Designing a minibinder against a putative serine/threonine protein phosphatase

The target was a putative serine/threonine protein phosphatase from Nitrobacteraceae, possibly a single domain of it.

Target sequence: MSLTYVIPDIHGRFDLLSEALHGIHAHAAGNGGTLVMLGDYVDKGPDSDKVIARLRRGMPAGWTFVPLKGNHDAMMISACRDPATMTRWLKRGGDAVVESYGGDPLGRIDIQDSQAV

Starting binder: QPSYVRIFPFEFPDDPNSDADPRETLRGVVALARVIKDYAEARDDGDDDEAERLRREAERKFRDLKKINPNVRKPREVDPDGSETKPPVGAKN

A model of the two together, with the target as the first chain:
Amino acid sequence: MSLTYVIPDIHGRFDLLSEALHGIHAHAAGNGGTLVMLGDYVDKGPDSDKVIARLRRGMPAGWTFVPLKGNHDAMMISACRDPATMTRWLKRGGDAVVESYGGDPLGRIDIQDSQAV
Amino acid sequence: QPSYVRIFPFEFPDDPNSDADPRETLRGVVALARVIKDYAEARDDGDDDEAERLRREAERKFRDLKKINPNVRKPREVDPDGSETKPPVGAKN
């Protein structure tokens, strides 16, 4: 029997993501399954860097992993590509993303130059 | 303010004899899960009118999903320890 698990939003809370993954594996009891994540992995919480790093590792054998993009993820991508959206993103929780990567939210992180590359 | 990450297992047997299209089933699951997410937020915010509207929309999405895959069962919320402590979304209680 195959189950599909859905995790709705994380918002940079690596502690909560870790607990959710533990609960999913406990509930699945070694049977595997499908994990759908609805996005909103970043912004607001303190550990967006760790959340993204964990998601990049994916799921173990026996799992299908479906990580979808949410509104905050789209805002971060937009801020990296379009400076007009940067101030809005920082005010809606993007400052915590910048801080989690070891940057000062008030520091000079040049996301625009990264977009130009 | 701490938030609680919600896990919604959708049960549909992995039946190799099923006529259901797995991709359409997944699209239906995603559509329903997005409404469930909004419902849970409205419920937790105490917005009872919006929560009721979203509960009805979740019922419609579940009926659409059931047409695609008759083996699907209503989702339940799973606590971080792996236990199920909440009734299925859309159930009348």

Every structure here is a computed model, and every verdict on binding is a prediction, not a measurement.

We began with R34Q, in the binder's first helix, where Arg34 lay against the target's Leu38. Predicted binding was reduced, and no reliable pose emerged. Perhaps the shorter glutamine offered the leucine too little nonpolar surface.

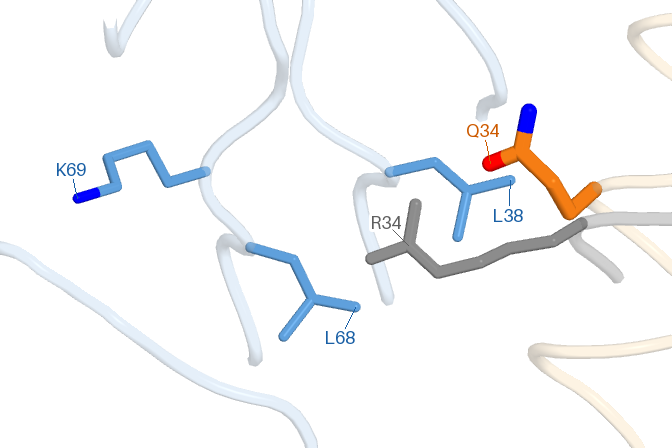
R34Q near target Leu38, Leu68 and Lys69, with the old side chain gray, the new one orange and target residues blue. Each close-up shows one of several predicted models, with close polar atoms joined by dashes; the text goes by what most predictions agree on, which may be fewer bonds.

The next step combined V5I, K67R and D79M. Val5, in a binder loop, touched the target's Ile7, Ile10, Leu16 and Ala20; Lys67, in the second helix, had no stable contact; and Asp79, in the second strand, grazed target Gly23. Predicted affinity increased, making this the current lead. Ile5 traded target Ile7 for Leu17, while the other two positions gained nothing. A fuller fit to this hydrophobic patch is plausible, though no swap was tested alone.

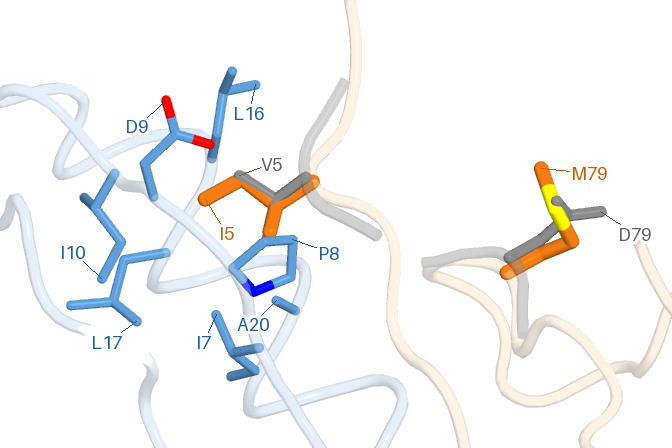
V5I and D79M, with target residues including Ile10, Leu16, Leu17 and Ala20.

I5F then put an aromatic ring where the isoleucine met target Ile10, Leu16, Leu17 and Ala20. This variant was predicted to bind worse. Phe5 found no lasting contact, suggesting that the patch takes a branched aliphatic group more readily than a wide, rigid ring.

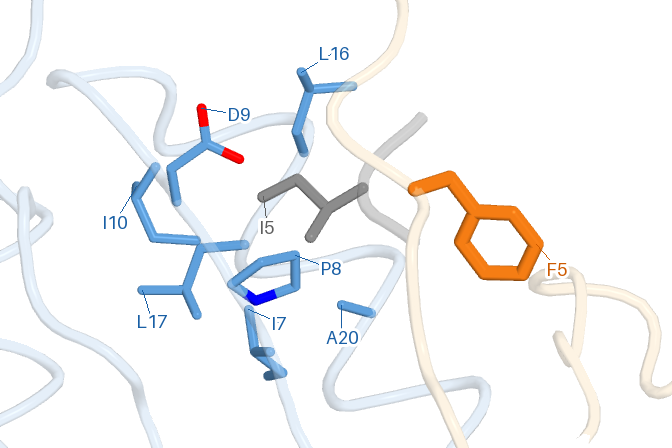
I5F beside target Ile10, Leu16, Leu17 and Ala20.

Next came F10A, P80R and G82T. Phe10, in the binder's first strand, paired its backbone with target Thr4 and rested on Val6. Pro80, in a loop, touched target Glu19 and made a backbone hydrogen bond with Gly23, while Gly82, in the third strand, skimmed Gly23, Ala26 and His27. Predicted affinity was lower. The pose moved, Ala10 kept only its backbone bond, Arg80 lost hold, and Thr82 just brushed target Glu19. Binder Glu84 also lost its hydrogen bond to target His27. Any of the three swaps could have contributed.

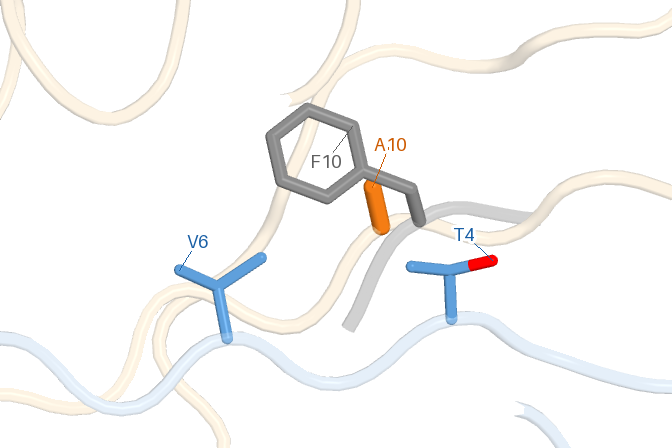
F10A with target Thr4 and Val6.

G82A, by itself, added a methyl group to that glycine near target Gly23, Ala26 and His27. The swap was computed to be unfavorable. Ala82 settled against target His27, but binder Glu84 lost both its packing and its hydrogen bond there. Even a small side chain apparently displaced a more useful neighbor.

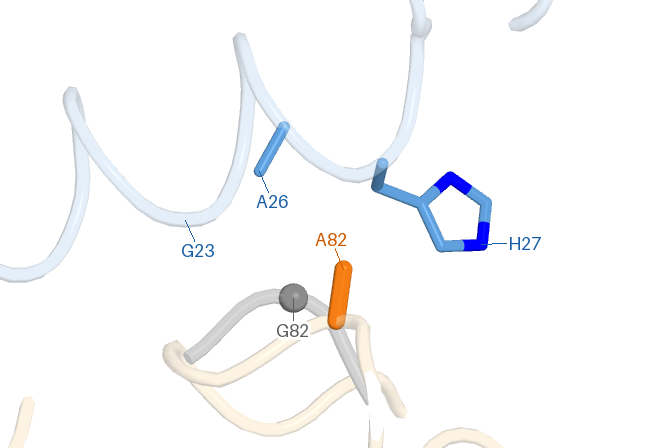
G82A facing target Gly23, Ala26 and His27.

We then looked at R6P with I7V. The binder's loop residue Arg6 lightly touched target Val6, Ile7 and Pro8, and its strand residue Ile7 sat on target Tyr5, Ala20 and Ile24. Predicted binding was reduced. Pro6 leaned on target Pro8 and Val7 kept all the isoleucine's partners, so the contacts do not explain the loss.

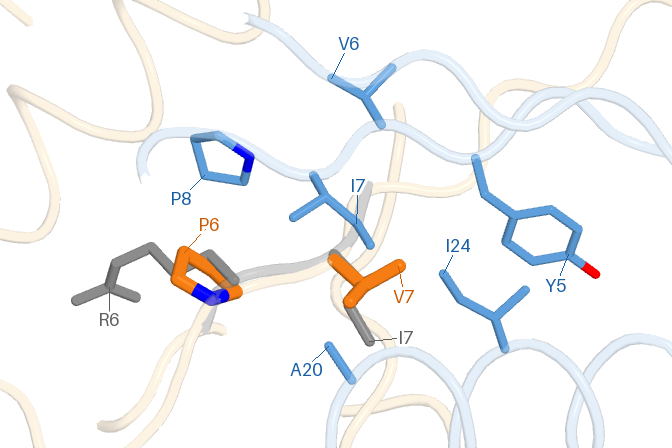
R6P and I7V with target Tyr5, Val6, Ile7, Pro8, Ala20 and Ile24.

V30L lengthened a side chain in the binder's first helix that nestled against target Leu38 and Leu68. Predicted affinity fell sharply, and the complex could not be modeled with confidence. The space beside those leucines may fit valine too closely to admit another carbon.

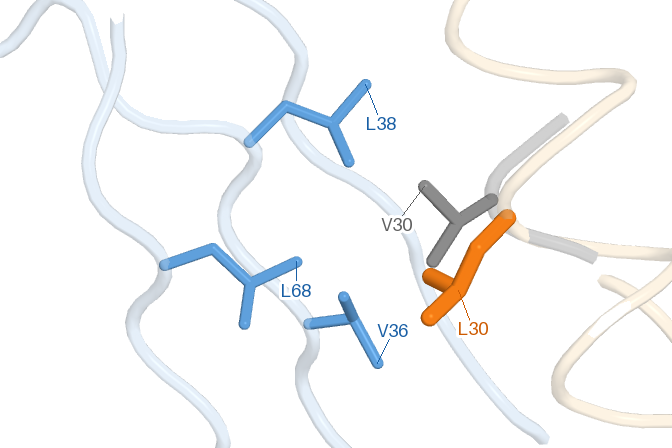
V30L near target Val36, Leu38 and Leu68.

F10H returned to the strand phenylalanine that bonded with the backbone of target Thr4 and touched Val6. Predicted binding was improved, and this became the current lead. His10 gave up the Val6 contact and hydrogen-bonded to Thr4. A ring that can donate or accept hydrogen bonds may suit a threonine neighbor better than a purely nonpolar one.

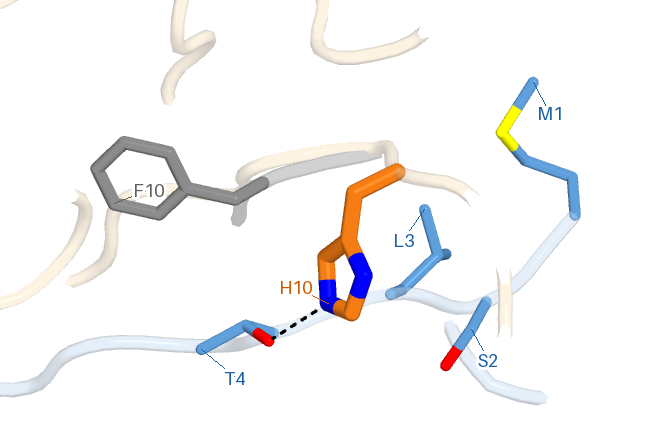
F10H with target Met1, Ser2, Leu3 and Thr4, the old binder laid onto the new pose.

The following step paired Y4R with F8L. Tyr4, in a binder loop, rested on target Leu16, and Phe8, in the first strand, at this point touched target Val6 and shared a backbone bond with Thr4. The pair was predicted to bind far worse. Arg4 still reached Leu16, but Leu8 made no consistent contact, and binder Ile7 left target Tyr5. The strand pairing seems to have loosened, though either swap could be responsible.

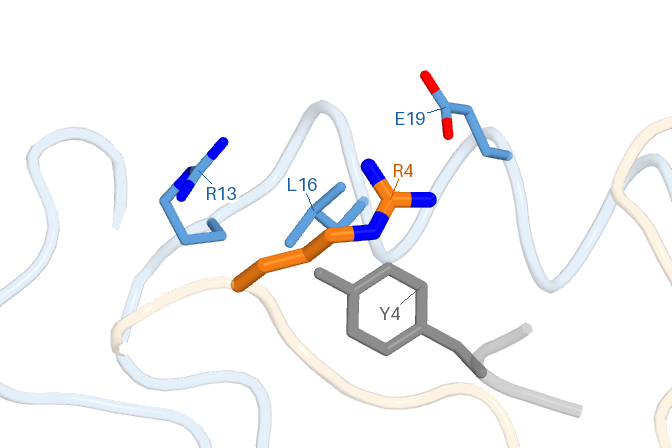
Y4R with target Arg13, Leu16 and Glu19, the old binder laid onto the new pose.

Y4T and H10L replaced that same tyrosine on target Leu16 and the histidine bonded to target Thr4. Predicted affinity decreased. The shorter Thr4 of the binder no longer held the target, and Leu10 paired its backbone with target Val6. The strand may have slipped along its partner, or the lost tyrosine packing may have mattered.

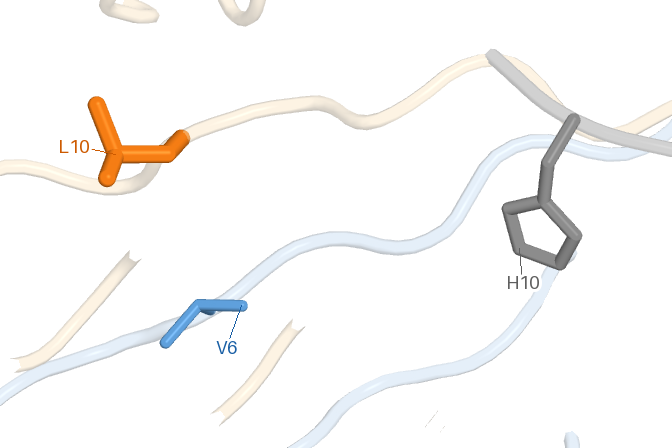
H10L beside target Val6, the old binder laid onto the new pose.

I7M came together with P80R. The binder's Ile7 was then touching target Tyr5 and His27, and Pro80 still met Glu19 and Gly23. The combination was computed to be strongly unfavorable, with no trustworthy pose. Both swaps put long, flexible side chains in place of compact ones, which may have unsettled two anchors at once.

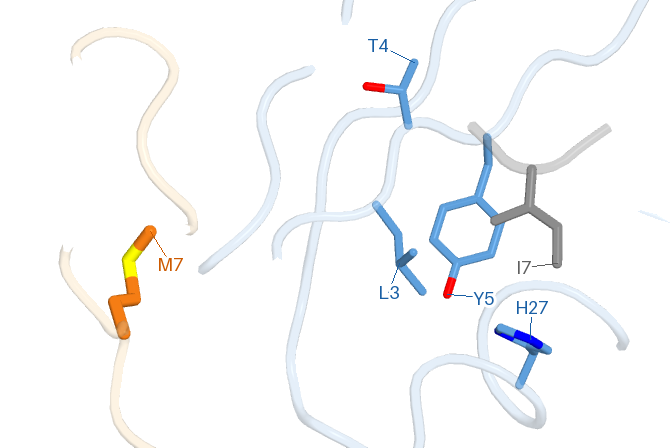
I7M with target Leu3, Thr4, Tyr5 and His27, the variant laid onto the earlier design's pose.

P9L altered a proline in the binder's first strand that only grazed target Leu3. Predicted affinity was higher, and the swap joined the current lead. Leu9 packed against target Leu3, Tyr5 and His27, while binder Phe8 picked up target Pro8 and binder Pro13 reached Met1. Leucine probably covered this surface better, and it also fits a strand more naturally than proline.

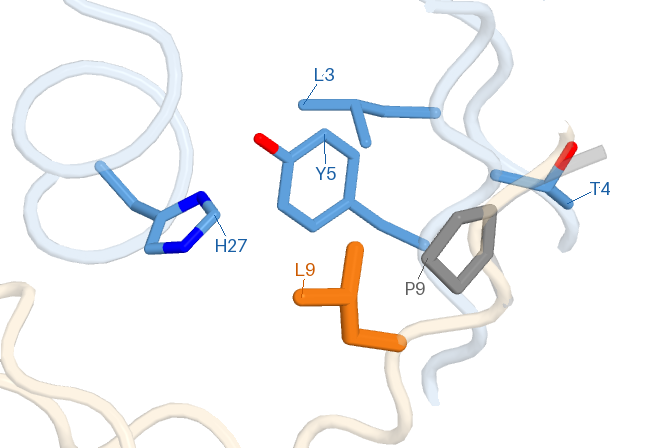
P9L with target Leu3, Thr4, Tyr5 and His27, the old binder laid onto the new pose.

F8S removed the neighboring ring, which now lay on target Val6 and Pro8 while its backbone bonded to Val6. Predicted binding was essentially unchanged, and the current lead kept its phenylalanine. Ser8 lost the packing but preserved the hydrogen bond, so backbone pairing may matter more here than the side chain.

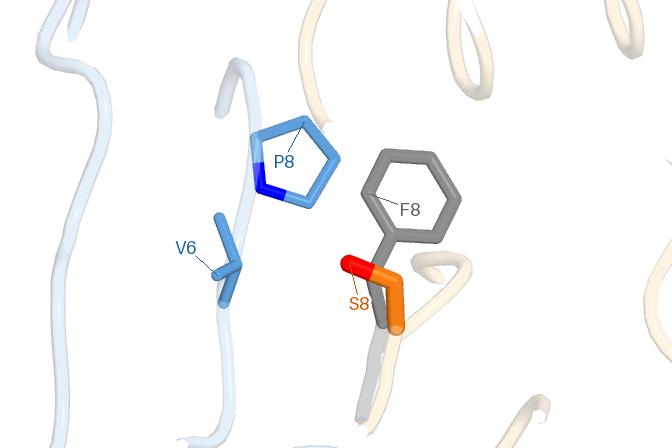
F8S with target Val6 and Pro8.

L26M changed a residue in the binder's first helix that touched target Val66 and Val117. Predicted affinity decreased. Met26 kept Val117 but exchanged Val66 for Val36. The branched leucine may simply fit among these valines more snugly.

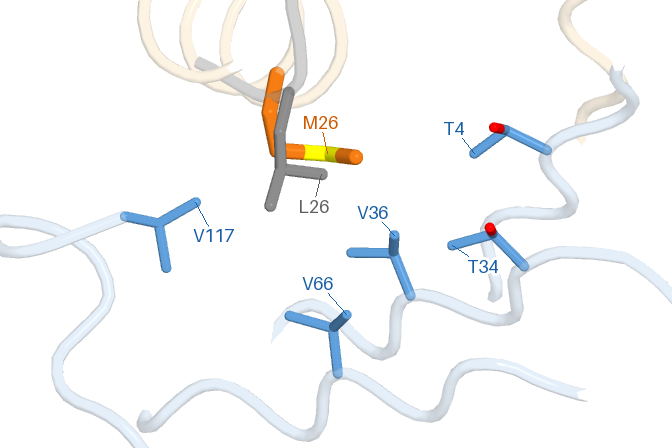
L26M near target Val36, Val66 and Val117.

Then came E41R and E84V. Glu41, in the binder's first helix, sat close to the similarly charged target Asp9, and Glu84, in the third strand, touched and hydrogen-bonded to target His27. This design was predicted to bind better and became the current lead. Arg41 formed a salt bridge with Asp9, and Val84 stayed against His27 without the hydrogen bond. Turning repulsion into attraction is the likeliest explanation, although the two swaps were not separated.

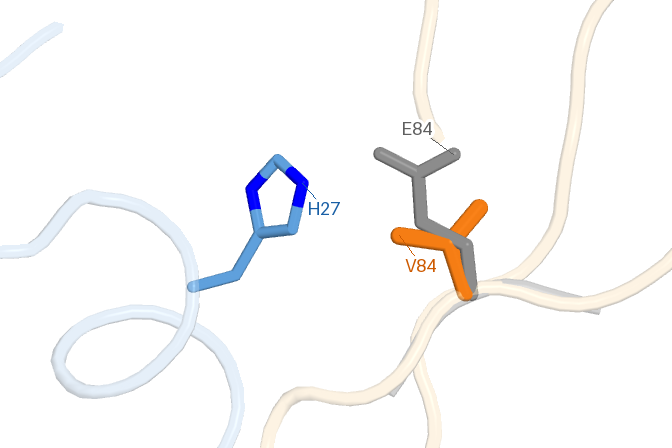
E84V beside target His27.

I7V was tried again, this time with R34F. Binder Ile7 lay on target Tyr5, Ala20 and Ile24, and Arg34 on target Leu38. Predicted affinity stayed about the same, so neither swap was kept. Val7 retained those partners, and Phe34 spread over target Leu38, Leu68 and Ser114, while binder Val78 lost target His27. Gains and losses may have canceled.

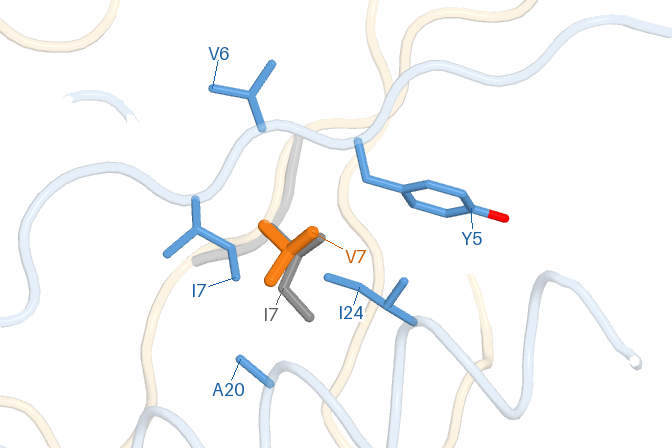
I7V with target Tyr5, Ala20 and Ile24.

Another step combined R6Q, P13L and G82K. In the binder's loops, Arg6 brushed target Val6, Ile7 and Pro8, and Pro13 touched target Met1; Gly82 still skimmed Gly23, Ala26 and His27. Predicted binding was greatly reduced, leaving no credible pose. A lysine where even alanine was unfavorable is suspect, but the other swaps cannot be cleared.

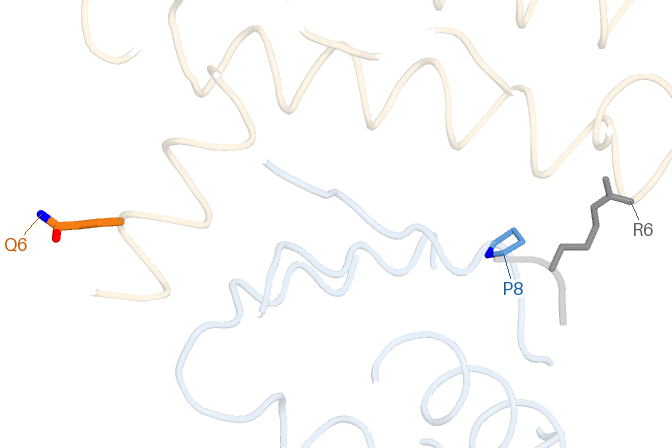
R6Q near target Pro8, the variant laid onto the earlier design's pose.

The best design overall carried V5I, P9L, F10H, E41R, K67R, D79M and E84V. It was predicted to bind far better than the starting binder, with a confidently modeled interface.

Final binder: QPSYIRIFLHEFPDDPNSDADPRETLRGVVALARVIKDYARARDDGDDDEAERLRREAERKFRDLKRINPNVRKPREVMPDGSVTKPPVGAKN

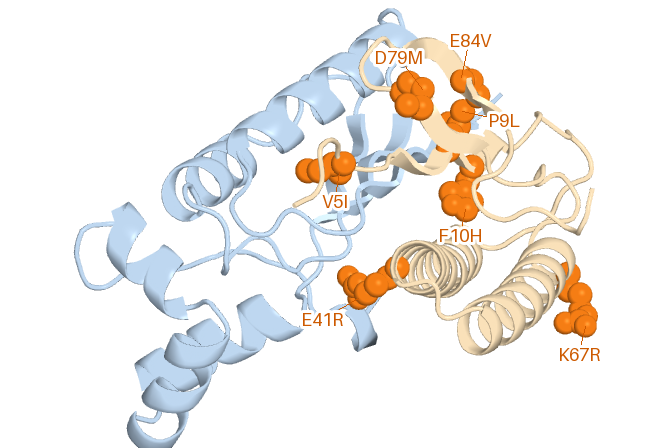
The final complex, with the target pale blue, the binder pale orange and the side chains that differ from the start as orange spheres.

So what does this target want? The predictions favor a binder strand that pairs, through the backbones of positions 8, 10 and 12, with target Val6, Thr4 and Ser2. Histidine is preferred at 10, while 8 tolerated serine. Around that strand they favor aliphatic side chains: Ile5 on target Ile10, Leu16, Leu17 and Ala20; Ile7 on target Tyr5, Ala20 and Ile24; and Leu9 on target Leu3, Tyr5 and His27.

Along the binder's helix, they favor Leu26 against target Val66, a compact Val30 against Leu68, a large side chain at 34 to cover Leu38, and probably a positive charge at 41 opposite Asp9. By the target's Gly23 and His27, they favor keeping binder Pro80 and Gly82, with Val78 and Val84 resting on the histidine.

The predictions argue against phenylalanine at binder position 5, proline at 9, methionine at 26, leucine at 30, glutamine at 34 and added bulk at 82. Arginine at 80 and an acid at 41 also look unpromising, though both were only changed alongside other swaps.